A tryptophan in a loop of this universal stress protein from Pseudomonadota is the most distinctive residue of the site, which also takes in a strand and an acidic helix. Nothing here has been assayed: the structures and all effects on binding are a model's predictions.

Target: MYKHILIATDGSELSSRGLEHGLRLASATGARATIITVTEPWQSVDAGQVWGGAASLLEEYRTHAEQAATKILDGARERASALGVEHETVYVADAYPGDAILETAEERDADVIVMASHGRRGLNRLLLGSQANTVITHSKIPVLVVR

Starting nanobody: QVQLVETGGGLVQPGGSLRLSCTASGFTISDFELRWVRQAPGKGLEWLSGIYRRIDRTTYADSVKGRFTISRDNAKNTLYLQMNSLQPDDTAVYFCAAMNNILVITDGGTSGVEYWGQGTQVTVSS

Predicted structure:
């Protein structure tokens, strides 16, 4: 049924349950997986101008974010390999997670999205997080939300 | 020779409108995520709006939502920002940017491509 599963993770406990579920679905169906993590966009840089001093602060922010994303995706790659799932890992910088998930699903021709109901800022387990809501509302392909 | 050039800035009275244009040369804008960003006098850089490469969605910062509209014309290789209901605190240099931020993480990692324009001044004053 599914041939290419896009799995979103942010390294949180809840998203790790989504990752595990998505990888087991890929294993059971023989699908390949794209595992995505996203860092949110910078909203403003307080310390001066982009063309001068602010550029070094923005670079430092992006380097730290990339290192964190690599750590998350290294763990995901290890789990995917352990389950025998053909996979790739993708980091999307400076983007809203829901939109980045949708954009990447299109770019990679995924046929299903697997994600947790909430990210690192989950507030209420009875309600969807804003990023999950965005994906469900706008996705052209099936979405599997893991609680 | 890659270039983004903003035009359409100027002086406008409060409540007025301006349309900014950003024309690319040396690359095709439909291959990139496109953004508008501004820098007010003595302030940092503020992200305003974006258009995605593949999906049909636009994004706006809360400060401009409902007043600004981002659009593009791929045939003219041009990005636009329609700015309505302008107020004095919208006074800034406005920049366009083009970026390709989807990175496949392997052992070596690859940084995305990022191009910026030189900026155009918008001044809202009575």
């Amino acid at each position: 049924m599914y041939k290419h599963i896009l799995i979103a993770t942010d390294g949180s406990e809840l998203s790790s349950r989504g990752l595990e579920h998505g990888l087991r679905l890929a294993s059971a169906t023989g699908a390949r997986a794209t595992i995505i993590t996203v860092t949110e966009p910078w909203q403003s840089v307080d310390a001066g101008q982009v063309w001068g001093g602010a550029a070094s602060l923005l670079e430092e922010y992006r380097t730290h974010a990339e290192q964190a994303a690599t750590k998350i995706l290294d763990g995901a790659r290890e789990r995917a390999s352990a389950l025998g799932v053909e996979h790739e890992t993708v980091y999307v910088a400076d983007a809203y997670p829901g939109d980045a998930i949708l954009e990447t699903a299109e770019e990679r021709d995924a046929d299903v999205i697997v994600m947790a109901s909430h990210g690192r800022r989950g507030l209420n387990r009875l309600l969807l997080g804003s990023q999950a809501n965005t994906v469900i509302t706008h996705s052209k392909i099936p979405v599997l939300v893991v609680r | 020779q890659v270039q983004l050039v903003e035009t359409g800035g100027g002086l406008v009275q409060p409540g007025g409108s301006l349309r900014l244009s950003c024309t690319a040369s040396g690359f095709t804008i439909s291959d990139f995520e496109l953004r508008w960003v501004r820098q007010a006098p003595g302030k940092g850089l503020e992200w305003l709006s974006g258009i995605y490469r593949r999906i049909d969605r636009t994004t706006y910062a809360d400060s401009v939502k409902g007043r600004f509209t981002i659009s593009r014309d791929n045939a003219k290789n041009t990005l636009y920002l329609q700015m309505n209901s302008l107020q004095p605190d919208d006074t800034a240099v406005y920049f366009c940017a083009a970026m390709n931020n989807i990175l496949v993480i392997t052992d070596g990692g690859t940084s995305g491509v990022e191009y910026w324009g030189q900026g155009t001044q918008v001044t809202v004053s009575s």

Numbering is sequential along each chain, not an antibody scheme. The binder's framework residues Val37, Leu45 and Trp116 surround that tryptophan, target Trp42. CDR3 runs along the target strand from Thr89 to Ala93, and CDR2 faces target Asp99, Glu103, Glu106 and Glu107. All mutations are in the binder, and each mutant is made from and compared with the running best.

What comes of arginine 54 to lysine, isoleucine 102 to arginine and leucine 103 to tryptophan?

They are predicted to be tolerated, and the starting design remains the running best. Binder Arg102 gains a salt bridge to target Glu103, but Lys54 lacks the old one to target Glu107, and Trp103 loses the backbone hydrogen bond to target Tyr91. Gains and losses may cancel.

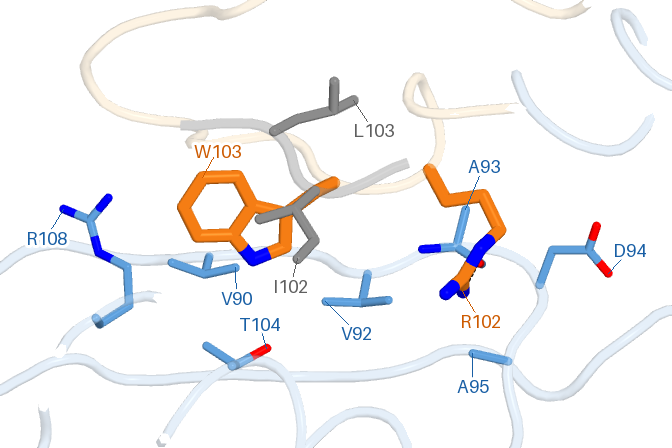
Isoleucine 102 to arginine and leucine 103 to tryptophan near target Val90, Tyr91 and Val92, with the old binder overlaid on the new pose (old side chains gray, new orange, target blue). Throughout, dashed lines are the polar contacts of just the one model drawn; the text follows the consensus of the predictions, so the two can differ.

What about arginine 53 to glutamate with isoleucine 105 to leucine?

The modelled interaction gets much weaker, and no reliable pose emerges. Binder Arg53 pairs with target Glu107, so glutamate probably brings repulsion. Leucine may also fit less well than Ile105 against target Leu73 and Tyr91.

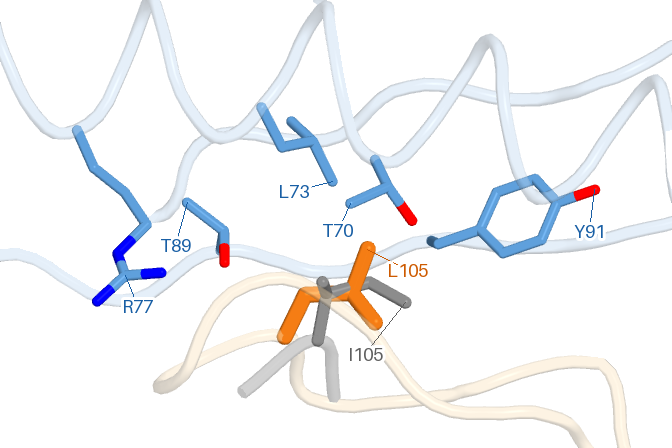
Isoleucine 105 to leucine beside target Leu73, Thr89 and Tyr91.

How do arginine 54 to tyrosine, methionine 99 to glycine and leucine 103 to glycine fare?

They are predicted to be damaging. The pose is uncertain, but the mutant gives up the charge that pairs with target Glu107 and the side chain resting on target Tyr91. Two glycines could also loosen CDR3.

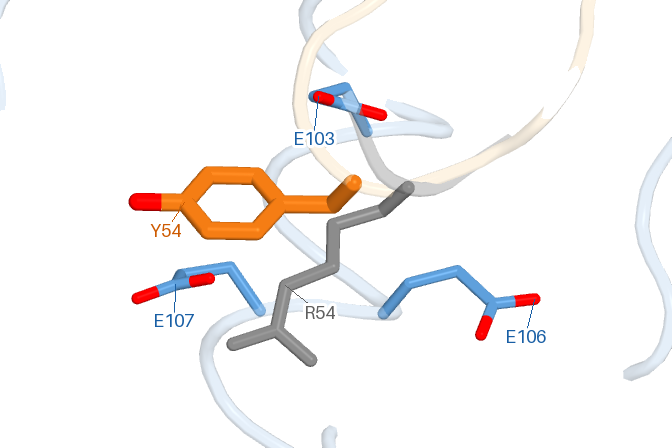
Arginine 54 to tyrosine, overlaid on the earlier pose, near target Glu103, Glu106 and Glu107.

And glutamate 33 to aspartate, arginine 54 to lysine and leucine 103 to glutamine?

This mutant is predicted to be tolerated, but is not carried forward. Binder Gln103 keeps both the backbone bond and the packing with target Tyr91, suggesting that leucine is not essential there. Lys54 loses the salt bridge to target Glu107 and Asp33 nears the like-charged target Glu103, without evident net cost.

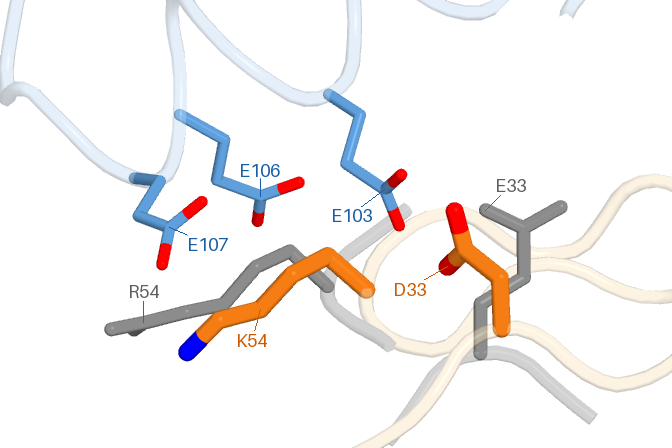
Arginine 54 to lysine and glutamate 33 to aspartate, with target Glu103, Glu106 and Glu107.

What follows from tyrosine 52 to proline, isoleucine 55 to leucine and leucine 103 to phenylalanine?

The modelled interaction is about unchanged, and the running best stands. Proline loses tyrosine's hydrogen bond to target Asp99 and Leu55 touches less of the helix, while Phe103 still holds target Tyr91. New salt bridges, from binder Arg35 to target Asp94 and binder Arg54 to target Glu106, may compensate.

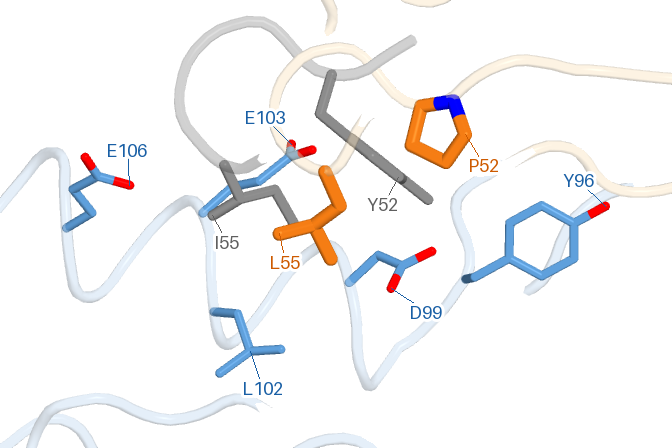
Isoleucine 55 to leucine and tyrosine 52 to proline near target Asp99, Leu102 and Glu103.

What happens with isoleucine 55 to asparagine and glutamate 114 to glutamine?

The pair is predicted to be damaging. With no dependable pose, the reasons are inferred: polar asparagine is a poor partner for target Leu102, and neutral glutamine cannot keep the salt bridge to target Arg62.

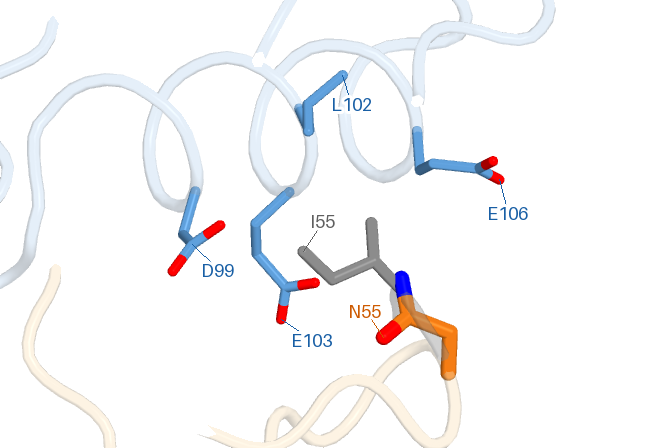
Isoleucine 55 to asparagine, overlaid on the earlier pose, near target Asp99 and Leu102.

How about isoleucine 102 to leucine with threonine 106 to glycine?

The modelled interaction gets stronger, and this mutant becomes the running best. Where isoleucine touches only target Val92, leucine also reaches target Val90 and Thr104. Gly106 merely grazes target Arg77, but neighbouring Ile105 now meets target Thr70. Broader packing is a plausible cause, though neither mutation is tested alone.

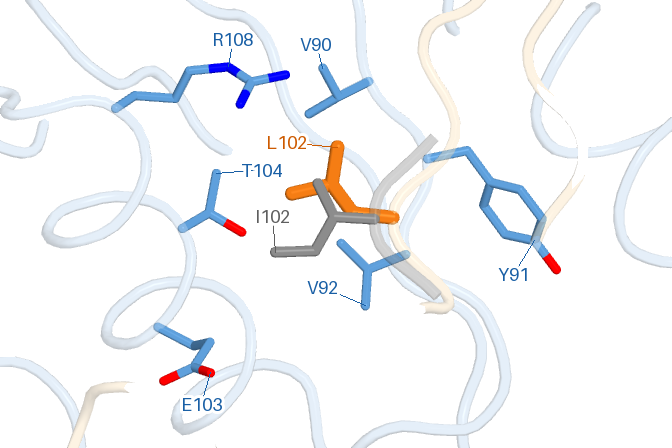
Isoleucine 102 to leucine beside target Val90, Val92 and Thr104.

What do tyrosine 52 to leucine, arginine 57 to aspartate and asparagine 101 to serine do?

They are predicted to be severely damaging, and the binder cannot be placed with confidence. Target Asp99 would lose its hydrogen bond from Tyr52 and face an acid in place of its salt-bridge partner. Serine may also be too short to match asparagine's contacts with target Ala93.

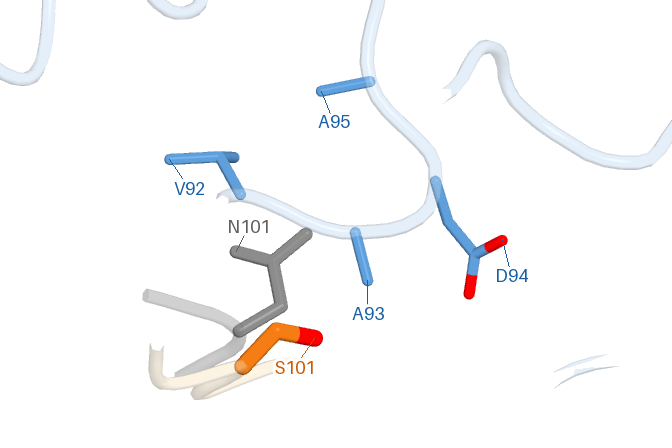
Asparagine 101 to serine, overlaid on the earlier pose, near target Ala93 and Asp94.

What of glycine 112 to proline alone?

It is predicted to be tolerated, and is not kept. Neither residue makes lasting contact with the target, and the loop apparently accepts the stiffer backbone.

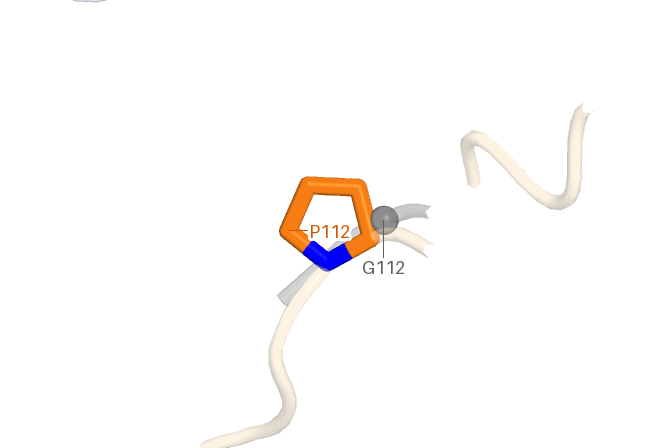
Glycine 112 to proline, with no target residue near enough to draw.

And glutamate 33 to tyrosine?

This is predicted to be advantageous and joins the running best. The glutamate has no steady partner, whereas tyrosine lies against target Asp94 and hydrogen-bonds to its backbone. Binder Arg35 switches from that backbone to a salt bridge with the same aspartate. Removing an acid near an acidic surface may help too, although some CDR2 contacts lapse.

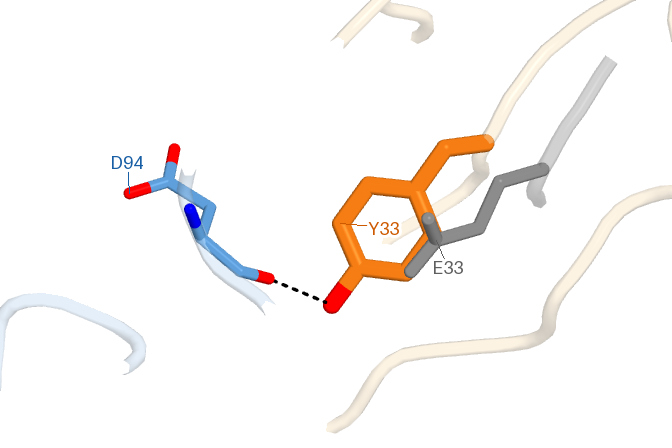
Glutamate 33 to tyrosine beside target Asp94.

What results from threonine 58 to serine, methionine 99 to tyrosine and leucine 103 to isoleucine?

The modelled interaction gets stronger, and all three are carried forward. Binder Tyr99 keeps methionine's contact with target Arg62 and extends to target Ala93 and Asp94. Ile103 holds target Tyr91 as leucine does, and position 58 still has no steady contact. The contacts point toward the tyrosine, but no mutant isolates it.

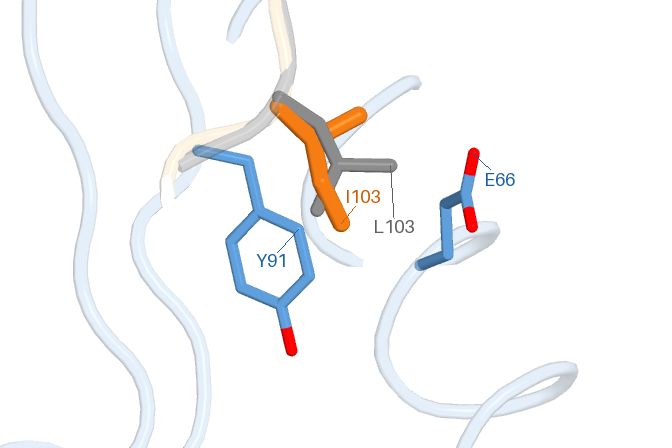
Leucine 103 to isoleucine near target Glu66 and Tyr91.

How does glutamate 114 to valine fare?

It is predicted to be damaging. The salt bridge to target Arg62 gives way to a glancing touch, suggesting that this charge pair contributes to the interface.

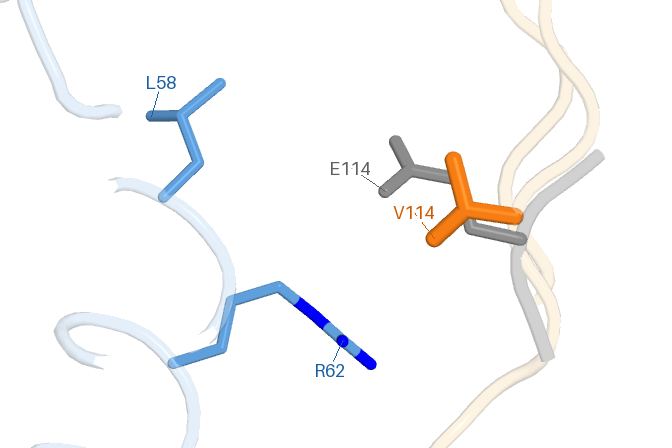
Glutamate 114 to valine near target Leu58 and Arg62.

What about isoleucine 105 to serine?

The modelled interaction gets far weaker. Serine keeps the backbone pairing with target Thr89, but loses isoleucine's packing against target Thr70, Leu73 and Tyr91. Binder Leu102 also slips off target Val92. Hydrogen bonds apparently cannot replace nonpolar bulk here.

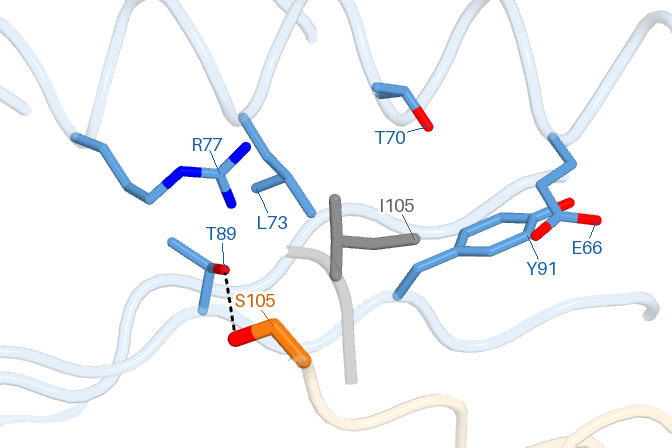
Isoleucine 105 to serine among target Thr70, Leu73, Thr89 and Tyr91.

What comes of arginine 35 to lysine, arginine 54 to glycine and isoleucine 105 to methionine?

The mutant is predicted to be damaging. Lys35 retains the salt bridge to target Asp94 and Met105 covers isoleucine's patch, but Gly54 gives up packing on target Glu103 and the salt bridge to target Glu107. That is the clearest loss, though any of the three may contribute.

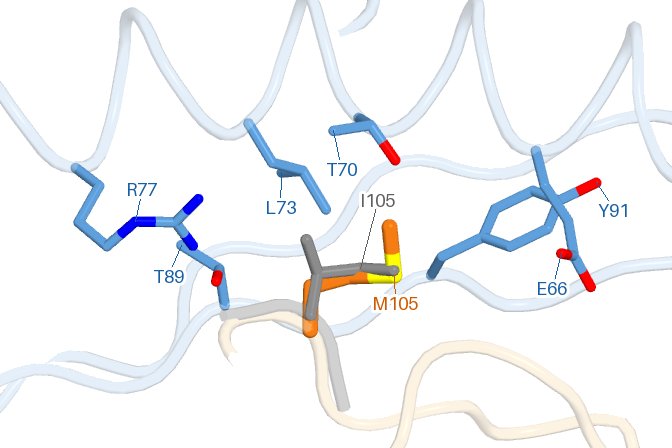
Isoleucine 105 to methionine among target Thr70, Leu73, Thr89 and Tyr91.

And isoleucine 55 to leucine, glycine 106 to arginine and glutamate 114 to aspartate?

Together they are predicted to be highly damaging. The contacts do not explain it: Leu55 touches the same helix residues, Arg106 only brushes target Arg77, and Asp114 still pairs with target Arg62.

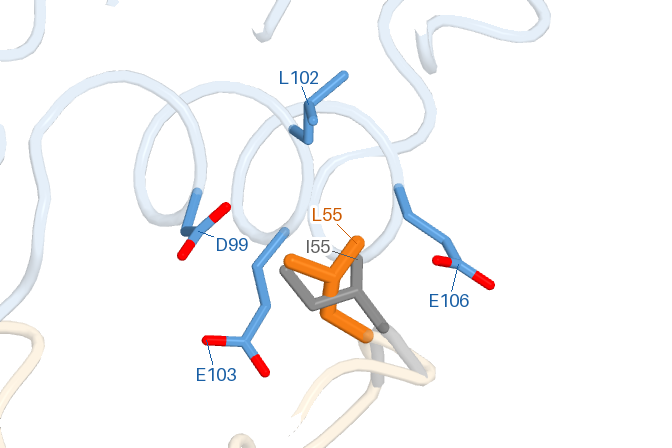
Isoleucine 55 to leucine near target Asp99, Leu102 and Glu103.

What happens with arginine 57 to serine and leucine 102 to tyrosine?

The modelled interaction gets weaker. Binder Tyr102 adds contacts with target Thr104, Glu107 and Arg108, but Ser57 loses the salt bridge to target Asp99 and the hydrogen bond to target His138. Binder Arg53 also loses its salt bridge to target Glu103. The added surface seems not to repay those losses.

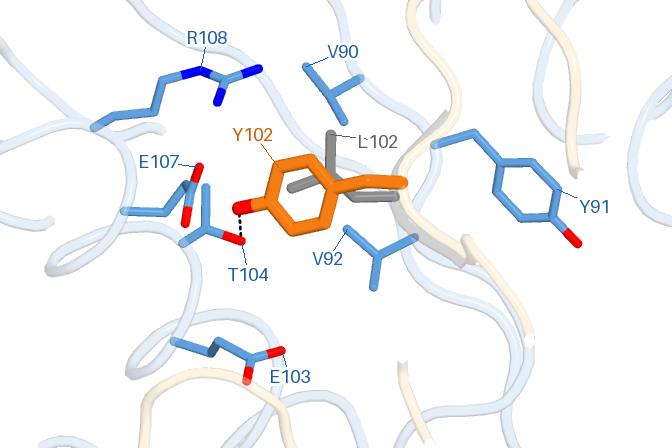
Leucine 102 to tyrosine near target Val90, Val92, Thr104 and Arg108.

How do tyrosine 52 to arginine and arginine 57 to tyrosine fare?

The swap is predicted to be severely damaging and leaves no trustworthy pose. Both original side chains bond to target Asp99. Since net charge is unchanged, the placement of each group probably matters.

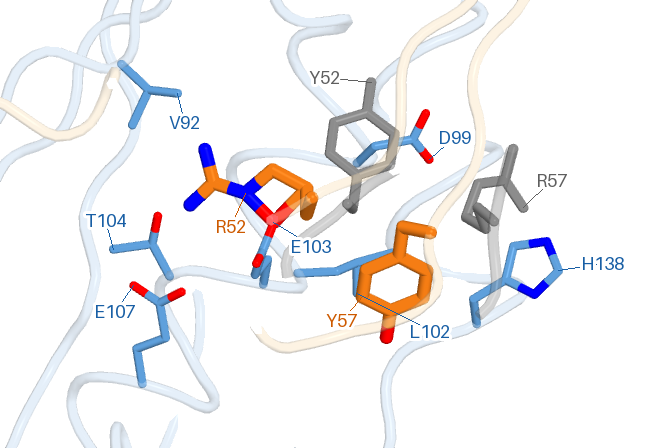
Tyrosine 52 to arginine and arginine 57 to tyrosine near target Asp99, Glu103 and His138.

What follows from leucine 102 to tyrosine, isoleucine 103 to serine and glutamate 114 to alanine?

The modelled interaction gets much weaker. Tyr102 gains a hydrogen bond to target Arg108, but Ser103 keeps only the backbone bond to target Tyr91, and Ala114 loses target Arg62. The missing packing and salt bridge plausibly outweigh the gain.

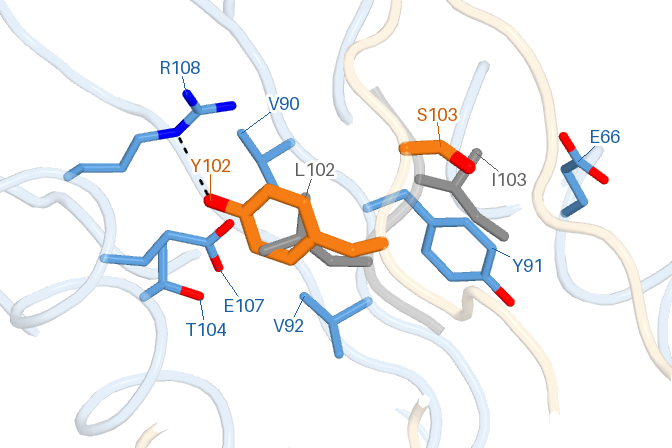
Leucine 102 to tyrosine and isoleucine 103 to serine near target Tyr91, Val92 and Arg108.

Which design is best overall?

It combines glutamate 33 to tyrosine, threonine 58 to serine, methionine 99 to tyrosine, isoleucine 102 to leucine, leucine 103 to isoleucine and threonine 106 to glycine. Its modelled interaction is far stronger than the starting design's, and its interface is confidently predicted.

Final nanobody: QVQLVETGGGLVQPGGSLRLSCTASGFTISDFYLRWVRQAPGKGLEWLSGIYRRIDRSTYADSVKGRFTISRDNAKNTLYLQMNSLQPDDTAVYFCAAYNNLIVIGDGGTSGVEYWGQGTQVTVSS

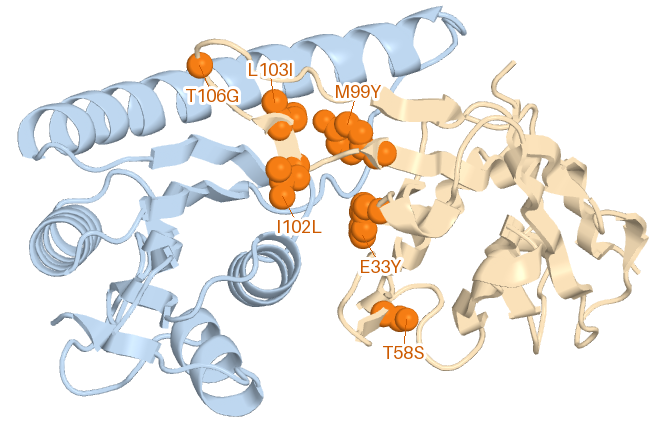
The whole final complex, with the target pale blue, the binder pale orange and the mutated side chains as orange spheres.

What does this target want from a binder?

The predictions favor a CDR3 that pairs its backbone with target Thr89, Tyr91 and Ala93 and covers the strand with side chains. That means leucine at binder position 102, a residue at 103 that can lie against target Tyr91, and nonpolar isoleucine at 105. Tyrosines at binder positions 33 and 99 suit the area around target Asp94, although Tyr33's contact is not steady in the final model.

They also favor well-placed charges: binder Arg53, Arg54 and Arg57 facing the acidic helix, supported by Tyr52 and nonpolar Ile55, and binder Glu114 opposite target Arg62. The hydrophobic framework around target Trp42 persists, though no mutant tests it. The predictions argue against a small polar residue at binder position 105 or losing the acid at 114. Less certainly, because those mutations come in combinations, they disfavor acids in CDR2, very small residues at 103 and replacing Arg57.